# Fitting a nanobody to a molybdopterin synthase sulfur carrier subunit

A surface that mixes nonpolar patches with charges poses a chemical problem: a binder must cover the former while giving any buried polar group a partner to replace water. The site on this target, the molybdopterin synthase sulfur carrier subunit of a Schekmanbacteria bacterium, was such a surface, and the binder was a 122-residue nanobody. All structures and outcomes here were computed, not measured in an assay.

Target sequence: MTLKILYFAAIREKLGKKSEEITAREGETVGDLMKRLSEKYEIVAQMEKTLMVAVNKEYRDNSYLLKDGDEVALIPPVSGGQ

Starting nanobody: QVQLVESGGGLVQAGGSLRLSCAASGRTDSILAYGWFRQAPGKERDIVAAIDVENGGAYYADSVKGRFTISRDNAKNTVYLQMNSLKPEDTAVYYCNAEFKDSRTGEYLHSWGQGTQVTVSS

Co-folded model of the target and the binder:
Amino acid sequence: MTLKILYFAAIREKLGKKSEEITAREGETVGDLMKRLSEKYEIVAQMEKTLMVAVNKEYRDNSYLLKDGDEVALIPPVSGGQ
Amino acid sequence: QVQLVESGGGLVQAGGSLRLSCAASGRTDSILAYGWFRQAPGKERDIVAAIDVENGGAYYADSVKGRFTISRDNAKNTVYLQMNSLKPEDTAVYYCNAEFKDSRTGEYLHSWGQGTQVTVSS
């Protein structure tokens, strides 16, 4: 299956890319995808526990099953609260 | 430095609509993403919606999906929150947020507006 990954804000800037298409195995979860991206990109690994993940514009946790054509956004946290 | 000013809040009856605006000024070319947050009395400030400047991707909290829409006017450095089908539980102070890159340090920082009150009566 094919996923479209969108990198928000600081992640986009540090990676030097705004989006990417990734081939994924059937049955892959958000958590599995995040593990693969963390292995590929140091910035994702550094932020893995604090990134928010949205699938098709909805916030999802690591257990969410990905489907063919899903749009997955990696969104950096808002630090400092204020 | 990035400054944000919200407007468009007010009192509205349940089922009604409001459109919030957030005008950005200063170093607006350094802005990477905008967000809307809200804080109800006695609660923490929660994210409502966010939009990325480059890819235009947006996301919404579950509580507002299908009712609220975030959008941008690139030419005016303004982000909007269209709020439809308003409910009393949407009552809060709404804050605009921008993530930007500090040109001096290279750090990614956030700027906050002062907030605009939205009150939804039953």
């Amino acid at each position: 299956m094919t996923l479209k990954i969108l990198y928000f804000a600081a992640i986009r800037e540090k990676l030097g890319k705004k989006s990417e298409e990734i081939t994924a195995r059937e049955g892959e979860t958000v958590g599995d995808l995040m593990k693969r991206l963390s292995e590929k990109y140091e910035i994702v690994a550094q932020m893995e526990k604090t990134l928010m993940v949205a699938v098709n514009k909805e916030y999802r946790d690591n257990s969410y099953l990905l489907k063919d054509g899903d749009e997955v956004a990696l969104i950096p946290p808002v630090s400092g609260g204020q | 430095q990035v400054q944000l000013v919200e407007s468009g809040g007010g009192l509205v009856q349940a089922g009604g609509s409001l459109r919030l605006s957030c005008a950005a000024s200063g170093r607006t070319d350094s802005i990477l993403a905008y967000g809307w947050f809200r804080q109800a009395p006695g609660k923490e400030r929660d994210i409502v919606a966010a939009i990325d400047v480059e890819n235009g991707g947006a996301y919404y909290a579950d509580s507002v999906k299908g009712r609220f829409t975030i959008s941008r006017d690139n030419a005016k450095n303004t982000v909007y929150l269209q709020m439809n089908s308003l409910k009393p539980e949407d009552t809060a102070v709404y804050y605009c947020n921008a993530e930007f890159k500090d040109s001096r340090t290279g750090e990614y920082l956030h700027s906050w507006g002062q907030g605009t009150q939205v009150t939804v009566s039953s």

Residues are numbered sequentially along each chain, not by an antibody scheme. In the starting model, the binder's CDR1 and CDR3 loops met the target helix bearing Ala10, Arg12, Glu13 and Lys14. CDR2 ran from target Phe8 across to Ala54, Lys57 and Ile75, while binder Phe37, His110 and Trp112 gathered around target Val78. Each round tested an edit to the binder against the best design so far.

## Round 1: p.Asp52Gln

The edit p.Asp52Gln was predicted to impair binding to the target. In CDR2, Asp52 had packed against target Phe8, hydrogen-bonded to the Ala9 backbone and formed a salt bridge with Arg12. The variant could not be placed reliably, perhaps because glutamine is longer and lacks the charge that complements arginine.

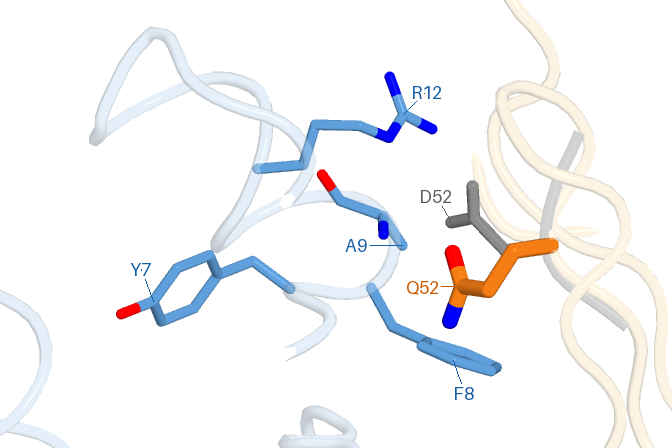
The edit p.Asp52Gln, overlaid on the earlier pose near target Phe8, Ala9 and Arg12, with the old side chain gray, the new one orange and target residues blue. In every panel, a dashed line is a polar contact in that particular model; a bond that most other predictions lack is treated as absent in the text.

## Round 2: p.Leu32Ile

With p.Leu32Ile, predicted affinity fell below that of the starting design. Leu32, in CDR1, had rested against target Ala9 and Glu13 and made a backbone hydrogen bond to Arg12. The isoleucine variant gave no dependable model. Since the two residues are isomers, shape probably mattered more than hydrophobicity.

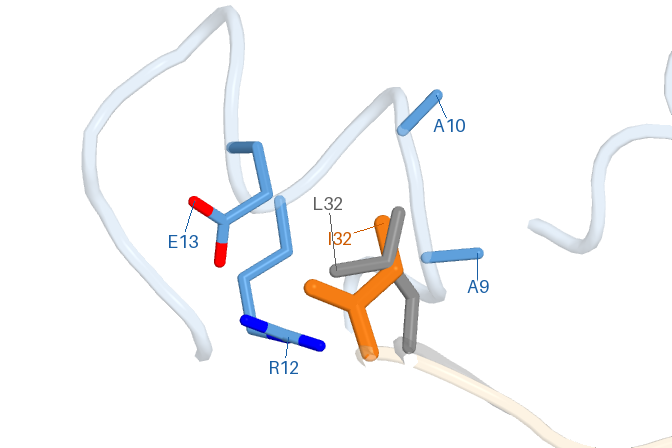
The edit p.Leu32Ile beside target Ala9, Arg12 and Glu13.

## Round 3: p.Glu99Phe

For p.Glu99Phe, the computed binding verdict was unfavorable. Glu99, in CDR3, had only grazed target Ala9, Ala10 and Pro76. An aromatic ring might seem suited to those nonpolar neighbors, but the complex became uncertain, and such faint contacts did not explain why.

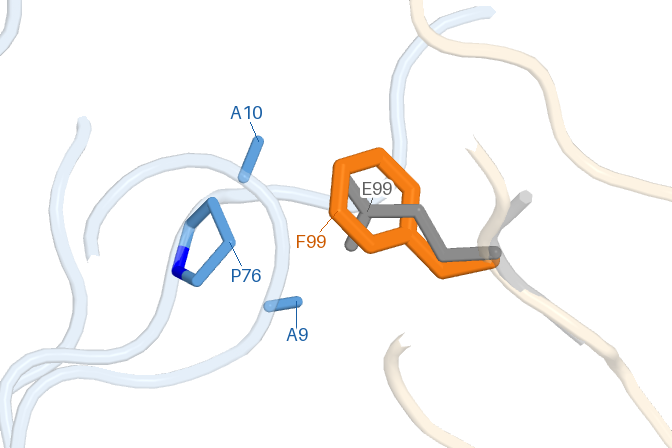
The edit p.Glu99Phe, overlaid on the earlier pose near target Ala9, Ala10 and Pro76.

## Round 4: p.His110Trp

Incorporating p.His110Trp was expected to leave affinity about the same. In CDR3, His110 had packed against target Val78, and the larger tryptophan reached Pro77 as well. The added contact brought no clear benefit, so the starting design remained the best design so far.

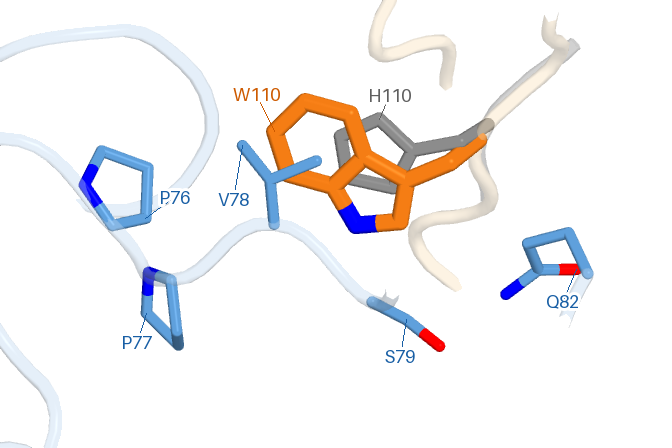
The edit p.His110Trp beside target Pro77 and Val78.

## Round 5: p.Ala58Ile

Predicted binding under p.Ala58Ile was improved. Ala58, in CDR2, had scarcely reached target Phe8 and Lys57, whereas isoleucine packed against Lys57, plausibly using lysine's hydrocarbon stem. Binder Tyr59 gave up its own Lys57 contact, while binder Asn55 gained packing on target Leu6 and a hydrogen bond to the Lys18 backbone. The edit was carried forward.

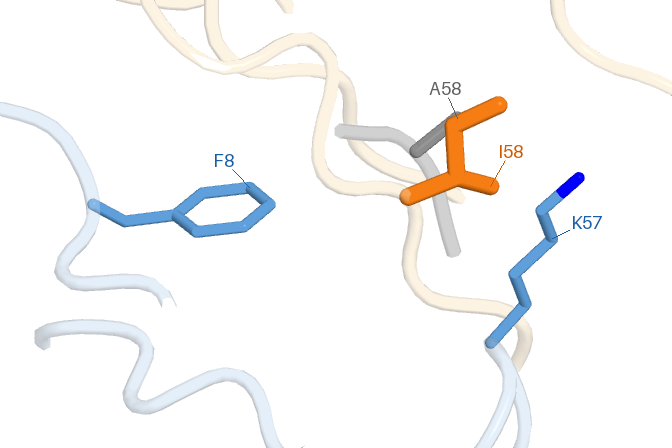
The edit p.Ala58Ile beside target Phe8 and Lys57.

## Round 6: p.Tyr59Asn

The edit p.Tyr59Asn was predicted to weaken binding. The binder's Tyr59, in CDR2, had covered target Ala54, Ile75 and the target's own Tyr59. Asparagine touched Lys57 but lost Ile75, and was probably too short and polar for this patch. Although new contacts formed elsewhere, binder Leu32 lost its hydrogen bond to Arg12, and Asn55 lost its recent gains.

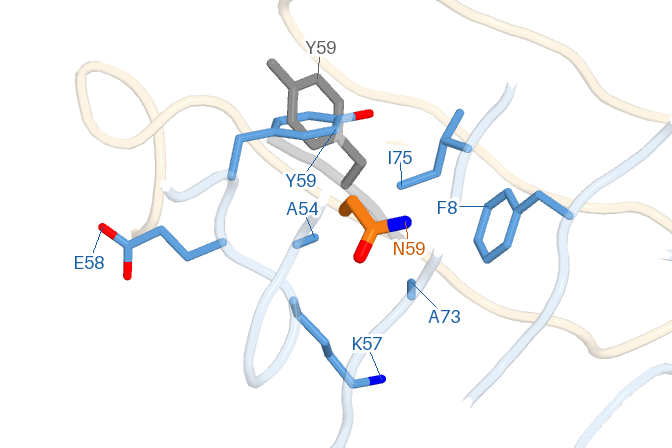
The edit p.Tyr59Asn beside target Ala54, Lys57, Tyr59 and Ile75.

## Round 7: p.Glu99Asn

With p.Glu99Asn, predicted affinity dropped far below that of the best design so far. Binder Glu99 by now packed against target Ala9, and the asparagine variant yielded no trustworthy placement. As both a bulky and a small neutral replacement had fared poorly, glutamate's charge or reach may have mattered.

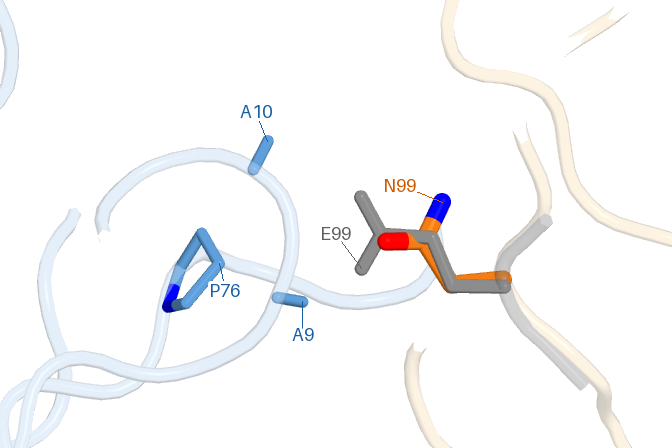
The edit p.Glu99Asn beside target Ala9, Ala10 and Pro76.

## Round 8: p.Asp52Tyr

For p.Asp52Tyr, the computed binding verdict was strongly unfavorable. No reliable complex emerged. Like glutamine, tyrosine is larger than aspartate and uncharged, so it probably could not reproduce the compact link to target Arg12 and the Ala9 backbone.

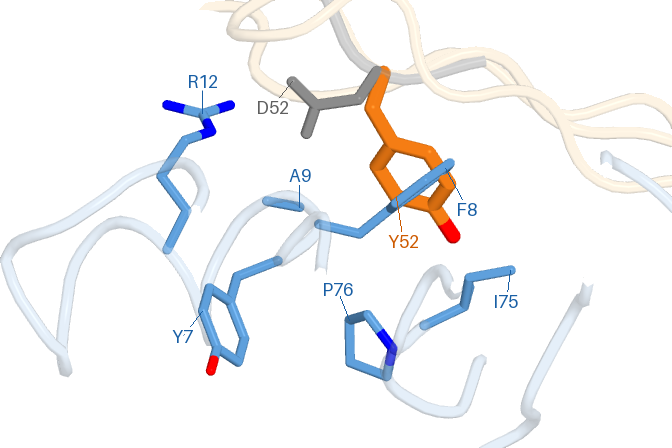
The edit p.Asp52Tyr, overlaid on the earlier pose near target Phe8, Ala9 and Arg12.

## Round 9: p.Glu54Gly

Incorporating p.Glu54Gly was expected to boost affinity. Glu54, in CDR2, had leaned on target Arg12 without forming a salt bridge, and glycine only brushed Arg12 and Lys18. No new contact explained the gain, though glycine may have eased crowding or let the loop turn more comfortably. The edit joined Ile58 in the best design so far.

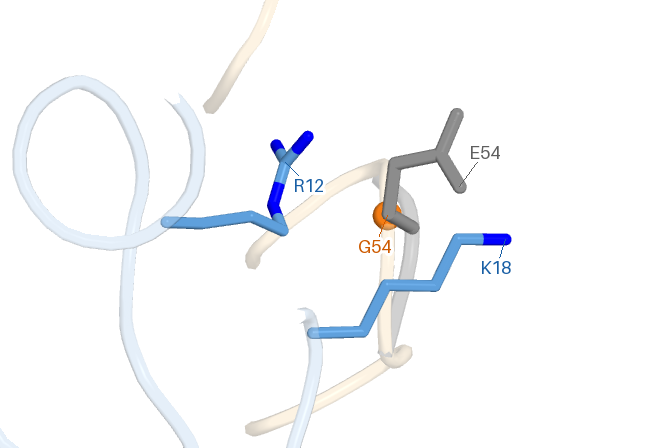
The edit p.Glu54Gly beside target Arg12 and Lys18.

## Round 10: p.Ile58Ser

Predicted binding under p.Ile58Ser was impaired. Serine exchanged isoleucine's packing on target Lys57 for a hydrogen bond to it. Binder Tyr59 gained target Phe8 and Lys57 but lost Met52, which it had been touching. With isoleucine preferred to both alanine and serine, nonpolar bulk seemed more useful here than a hydrogen bond.

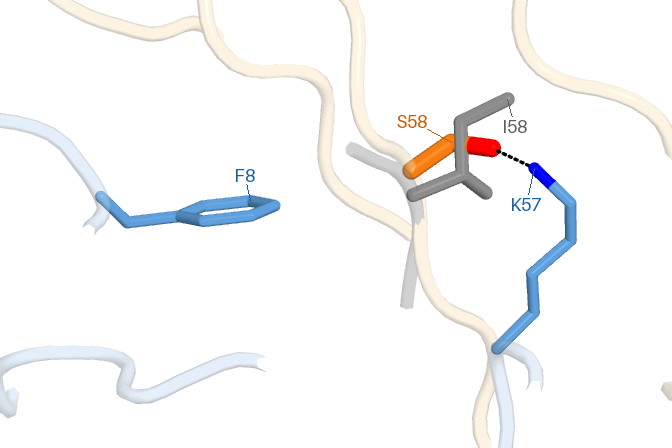
The edit p.Ile58Ser beside target Phe8 and Lys57.

## Round 11: p.Asn55Asp

The edit p.Asn55Asp was predicted to impair binding severely. Asn55, in CDR2, had packed on target Leu6 and hydrogen-bonded to the backbones of Tyr7 and Lys18. The variant's placement was uncertain. Aspartate has nearly the same shape, but its charged side chain cannot donate hydrogen bonds, a likely handicap beside backbone carbonyls.

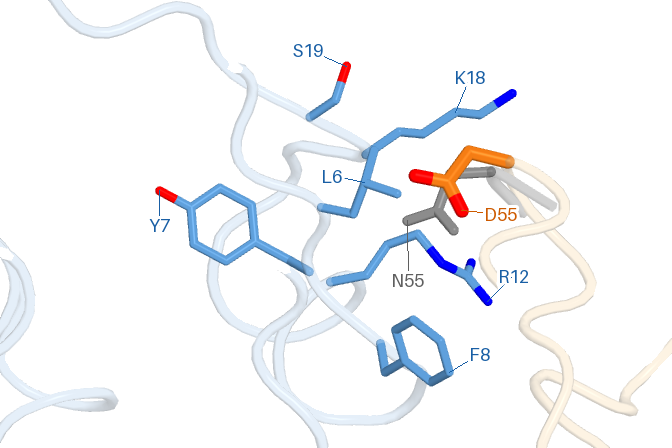
The edit p.Asn55Asp, overlaid on the earlier pose near target Leu6, Tyr7 and Lys18.

## Round 12: p.Tyr108Leu

With p.Tyr108Leu, predicted affinity diminished sharply. Tyr108, in CDR3, had spanned Ala10, Glu13 and Lys14 on the target helix. Leucine kept only Ala10, and binder Glu99 lost its contact with Ala9. The broad ring apparently covered a surface that leucine could not.

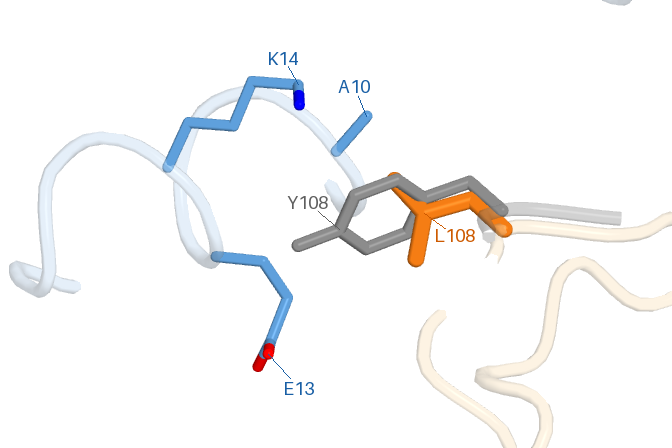
The edit p.Tyr108Leu beside target Ala10, Glu13 and Lys14.

## Round 13: p.Tyr59Met

For p.Tyr59Met, the computed binding verdict was favorable. Methionine kept the packing on target Ala54 and Ile75 but relinquished target Met52 and Tyr59. Next door, binder Tyr60 gained a backbone-to-backbone hydrogen bond with target Tyr59. A slender, flexible side chain may have let the backbones approach while still covering the nonpolar patch, which asparagine had only partly done. The edit was kept alongside Gly54 and Ile58.

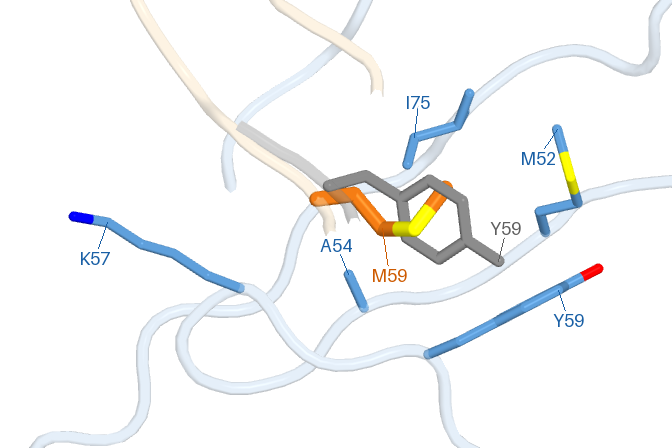
The edit p.Tyr59Met beside target Met52, Ala54, Tyr59 and Ile75.

## Round 14: p.Gly54His

Incorporating p.Gly54His was expected to reduce affinity. Histidine restored the packing against target Arg12 that glycine had largely given up. Both side chains that pressed on Arg12 from this position thus fared worse than glycine, suggesting that space or backbone freedom was worth more than the contact.

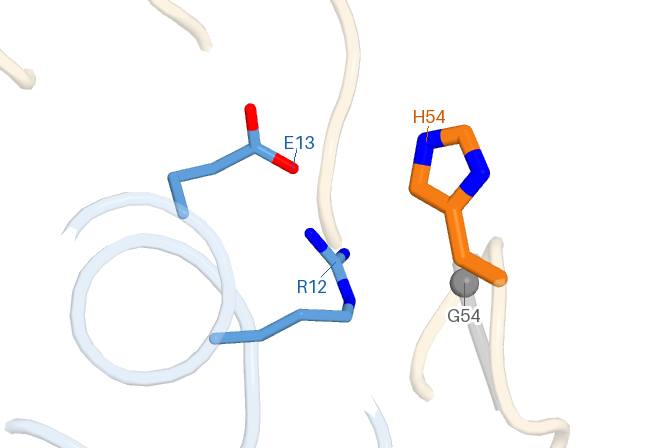
The edit p.Gly54His beside target Arg12 and Glu13.

## Round 15: p.Leu32His

Predicted binding under p.Leu32His was greatly impaired. Histidine retained leucine's contacts with target Ala9 and Glu13 and the backbone hydrogen bond to Arg12, although binder Glu99 lost Ala9. So small a change in contacts hardly explained the penalty, but a flat, polar ring may have fitted less well.

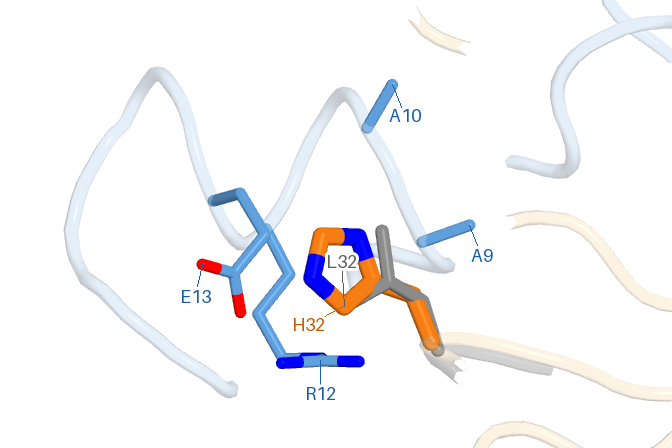
The edit p.Leu32His beside target Ala9, Arg12 and Glu13.

## Round 16: p.Asp52Tyr

Tested with Gly54 and Met59 now present, p.Asp52Tyr was predicted to weaken binding greatly. Again the variant had no dependable placement. The neighboring changes apparently had not made aspartate's links to target Phe8, Ala9 and Arg12 replaceable by a bulky ring.

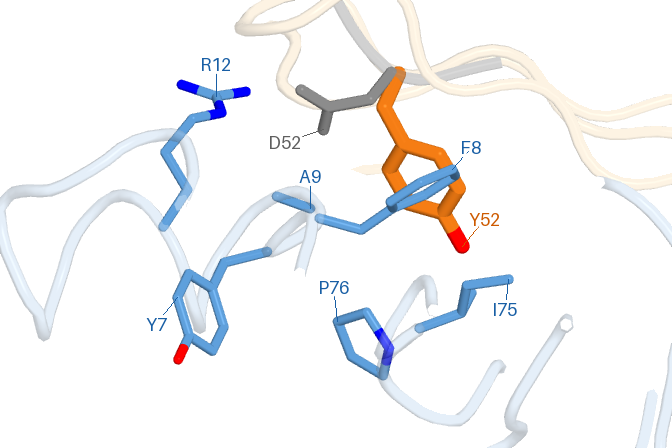
The edit p.Asp52Tyr, overlaid on the earlier pose near target Phe8, Ala9 and Arg12.

## Round 17: p.Leu32Ile

With p.Leu32Ile, predicted affinity fell far below that of the best design so far. This time a complex could be modelled, and isoleucine kept leucine's links to target Ala9, Arg12 and Glu13. As with histidine, however, binder Glu99 lost Ala9. Either departure from leucine's shape may have disturbed how CDR1 and CDR3 sat together.

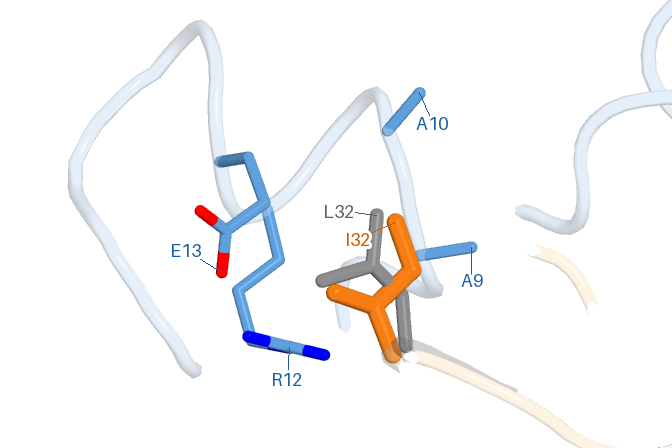
The edit p.Leu32Ile beside target Ala9, Arg12 and Glu13.

## Round 18: p.Asn55Asp

For p.Asn55Asp in the updated design, the computed binding verdict was strongly unfavorable. Aspartate packed against target Lys18 but lost Leu6 and the hydrogen bonds to the Tyr7 and Lys18 backbones, supporting the need for a donor. Binder Glu99 also lost Ala9, and a new salt bridge between binder Lys101 and target Glu13 did not compensate.

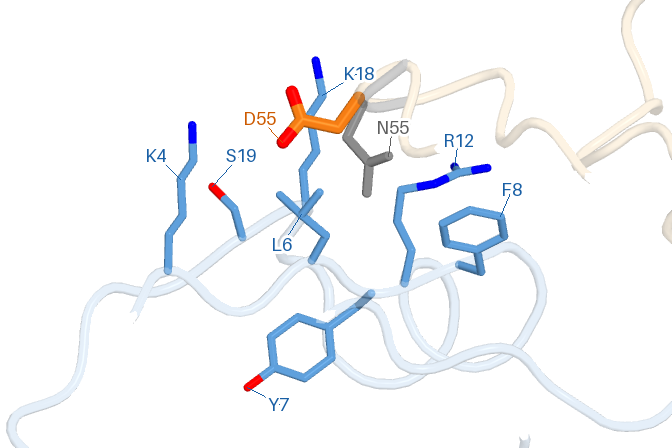
The edit p.Asn55Asp beside target Leu6, Tyr7 and Lys18.

## Round 19: p.Tyr108Lys

Incorporating p.Tyr108Lys was expected to reduce affinity steeply. No credible complex replaced the one in which tyrosine covered target Ala10, Glu13 and Lys14. Lysine might have paired with Glu13, but it would also have approached the like charge of Lys14 and, like leucine, it lacked a broad ring.

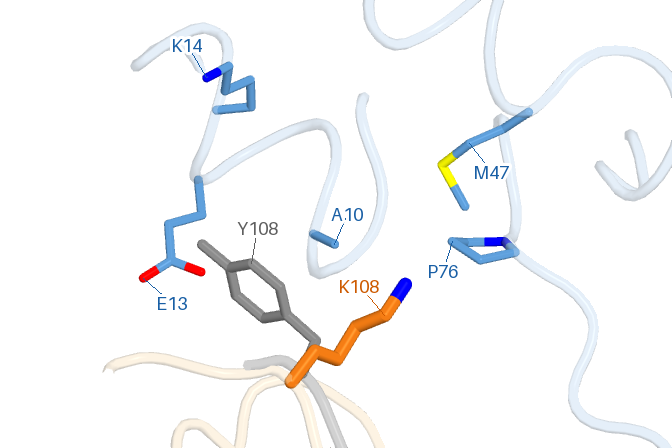
The edit p.Tyr108Lys beside target Ala10, Glu13 and Lys14.

## The resulting design

The best design overall was p.Glu54Gly/p.Ala58Ile/p.Tyr59Met, with all its edits in CDR2. It was predicted to bind far better than the starting nanobody, and its interface was modelled with confidence.

Final sequence: QVQLVESGGGLVQAGGSLRLSCAASGRTDSILAYGWFRQAPGKERDIVAAIDVGNGGIMYADSVKGRFTISRDNAKNTVYLQMNSLKPEDTAVYYCNAEFKDSRTGEYLHSWGQGTQVTVSS

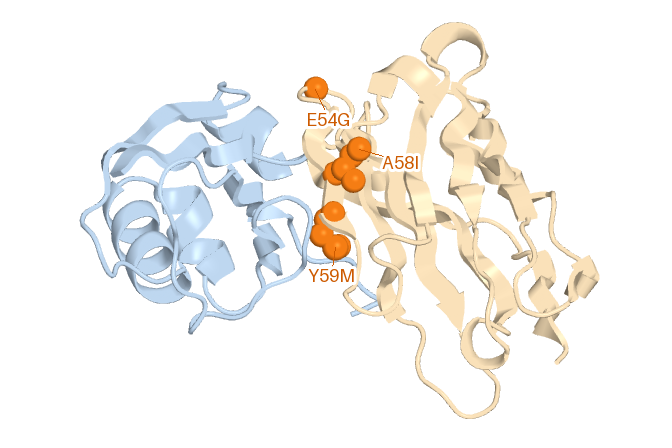
The final complex, with the target pale blue, the binder pale orange and the side chains changed by p.Glu54Gly/p.Ala58Ile/p.Tyr59Met as orange spheres.

## What the target asked of a binder

Around the target's helix and the residues preceding it, the predictions favored specific chemistry: a short acidic Asp52 for Arg12 and the Ala9 backbone, a neutral Asn55 amide for the Tyr7 and Lys18 backbones, Leu32 against Ala9 and Glu13, and an aromatic Tyr108 across the helix. Binder Glu99 was also best left alone, for less clear reasons.

Elsewhere in CDR2, they favored glycine at 54, nonpolar bulk at 58 against target Lys57, and flexible methionine at 59 over target Ala54 and Ile75, with binder Tyr60 pairing backbone to backbone with the target. Binder position 110 accepted either histidine or tryptophan beside target Val78. The framework contacts, including Phe37 and Trp112 on Val78 and the Lys65 salt bridge to target Glu58, persisted but were not tested by edits.

The predictions argued against larger neutral residues at binder position 52, a negative charge at 55, bulk at 54, small polar residues at 58 or 59, and leucine or lysine at 108. They also argued against assuming that near matches, such as isoleucine for Leu32, were safe, or that an added contact meant a better fit.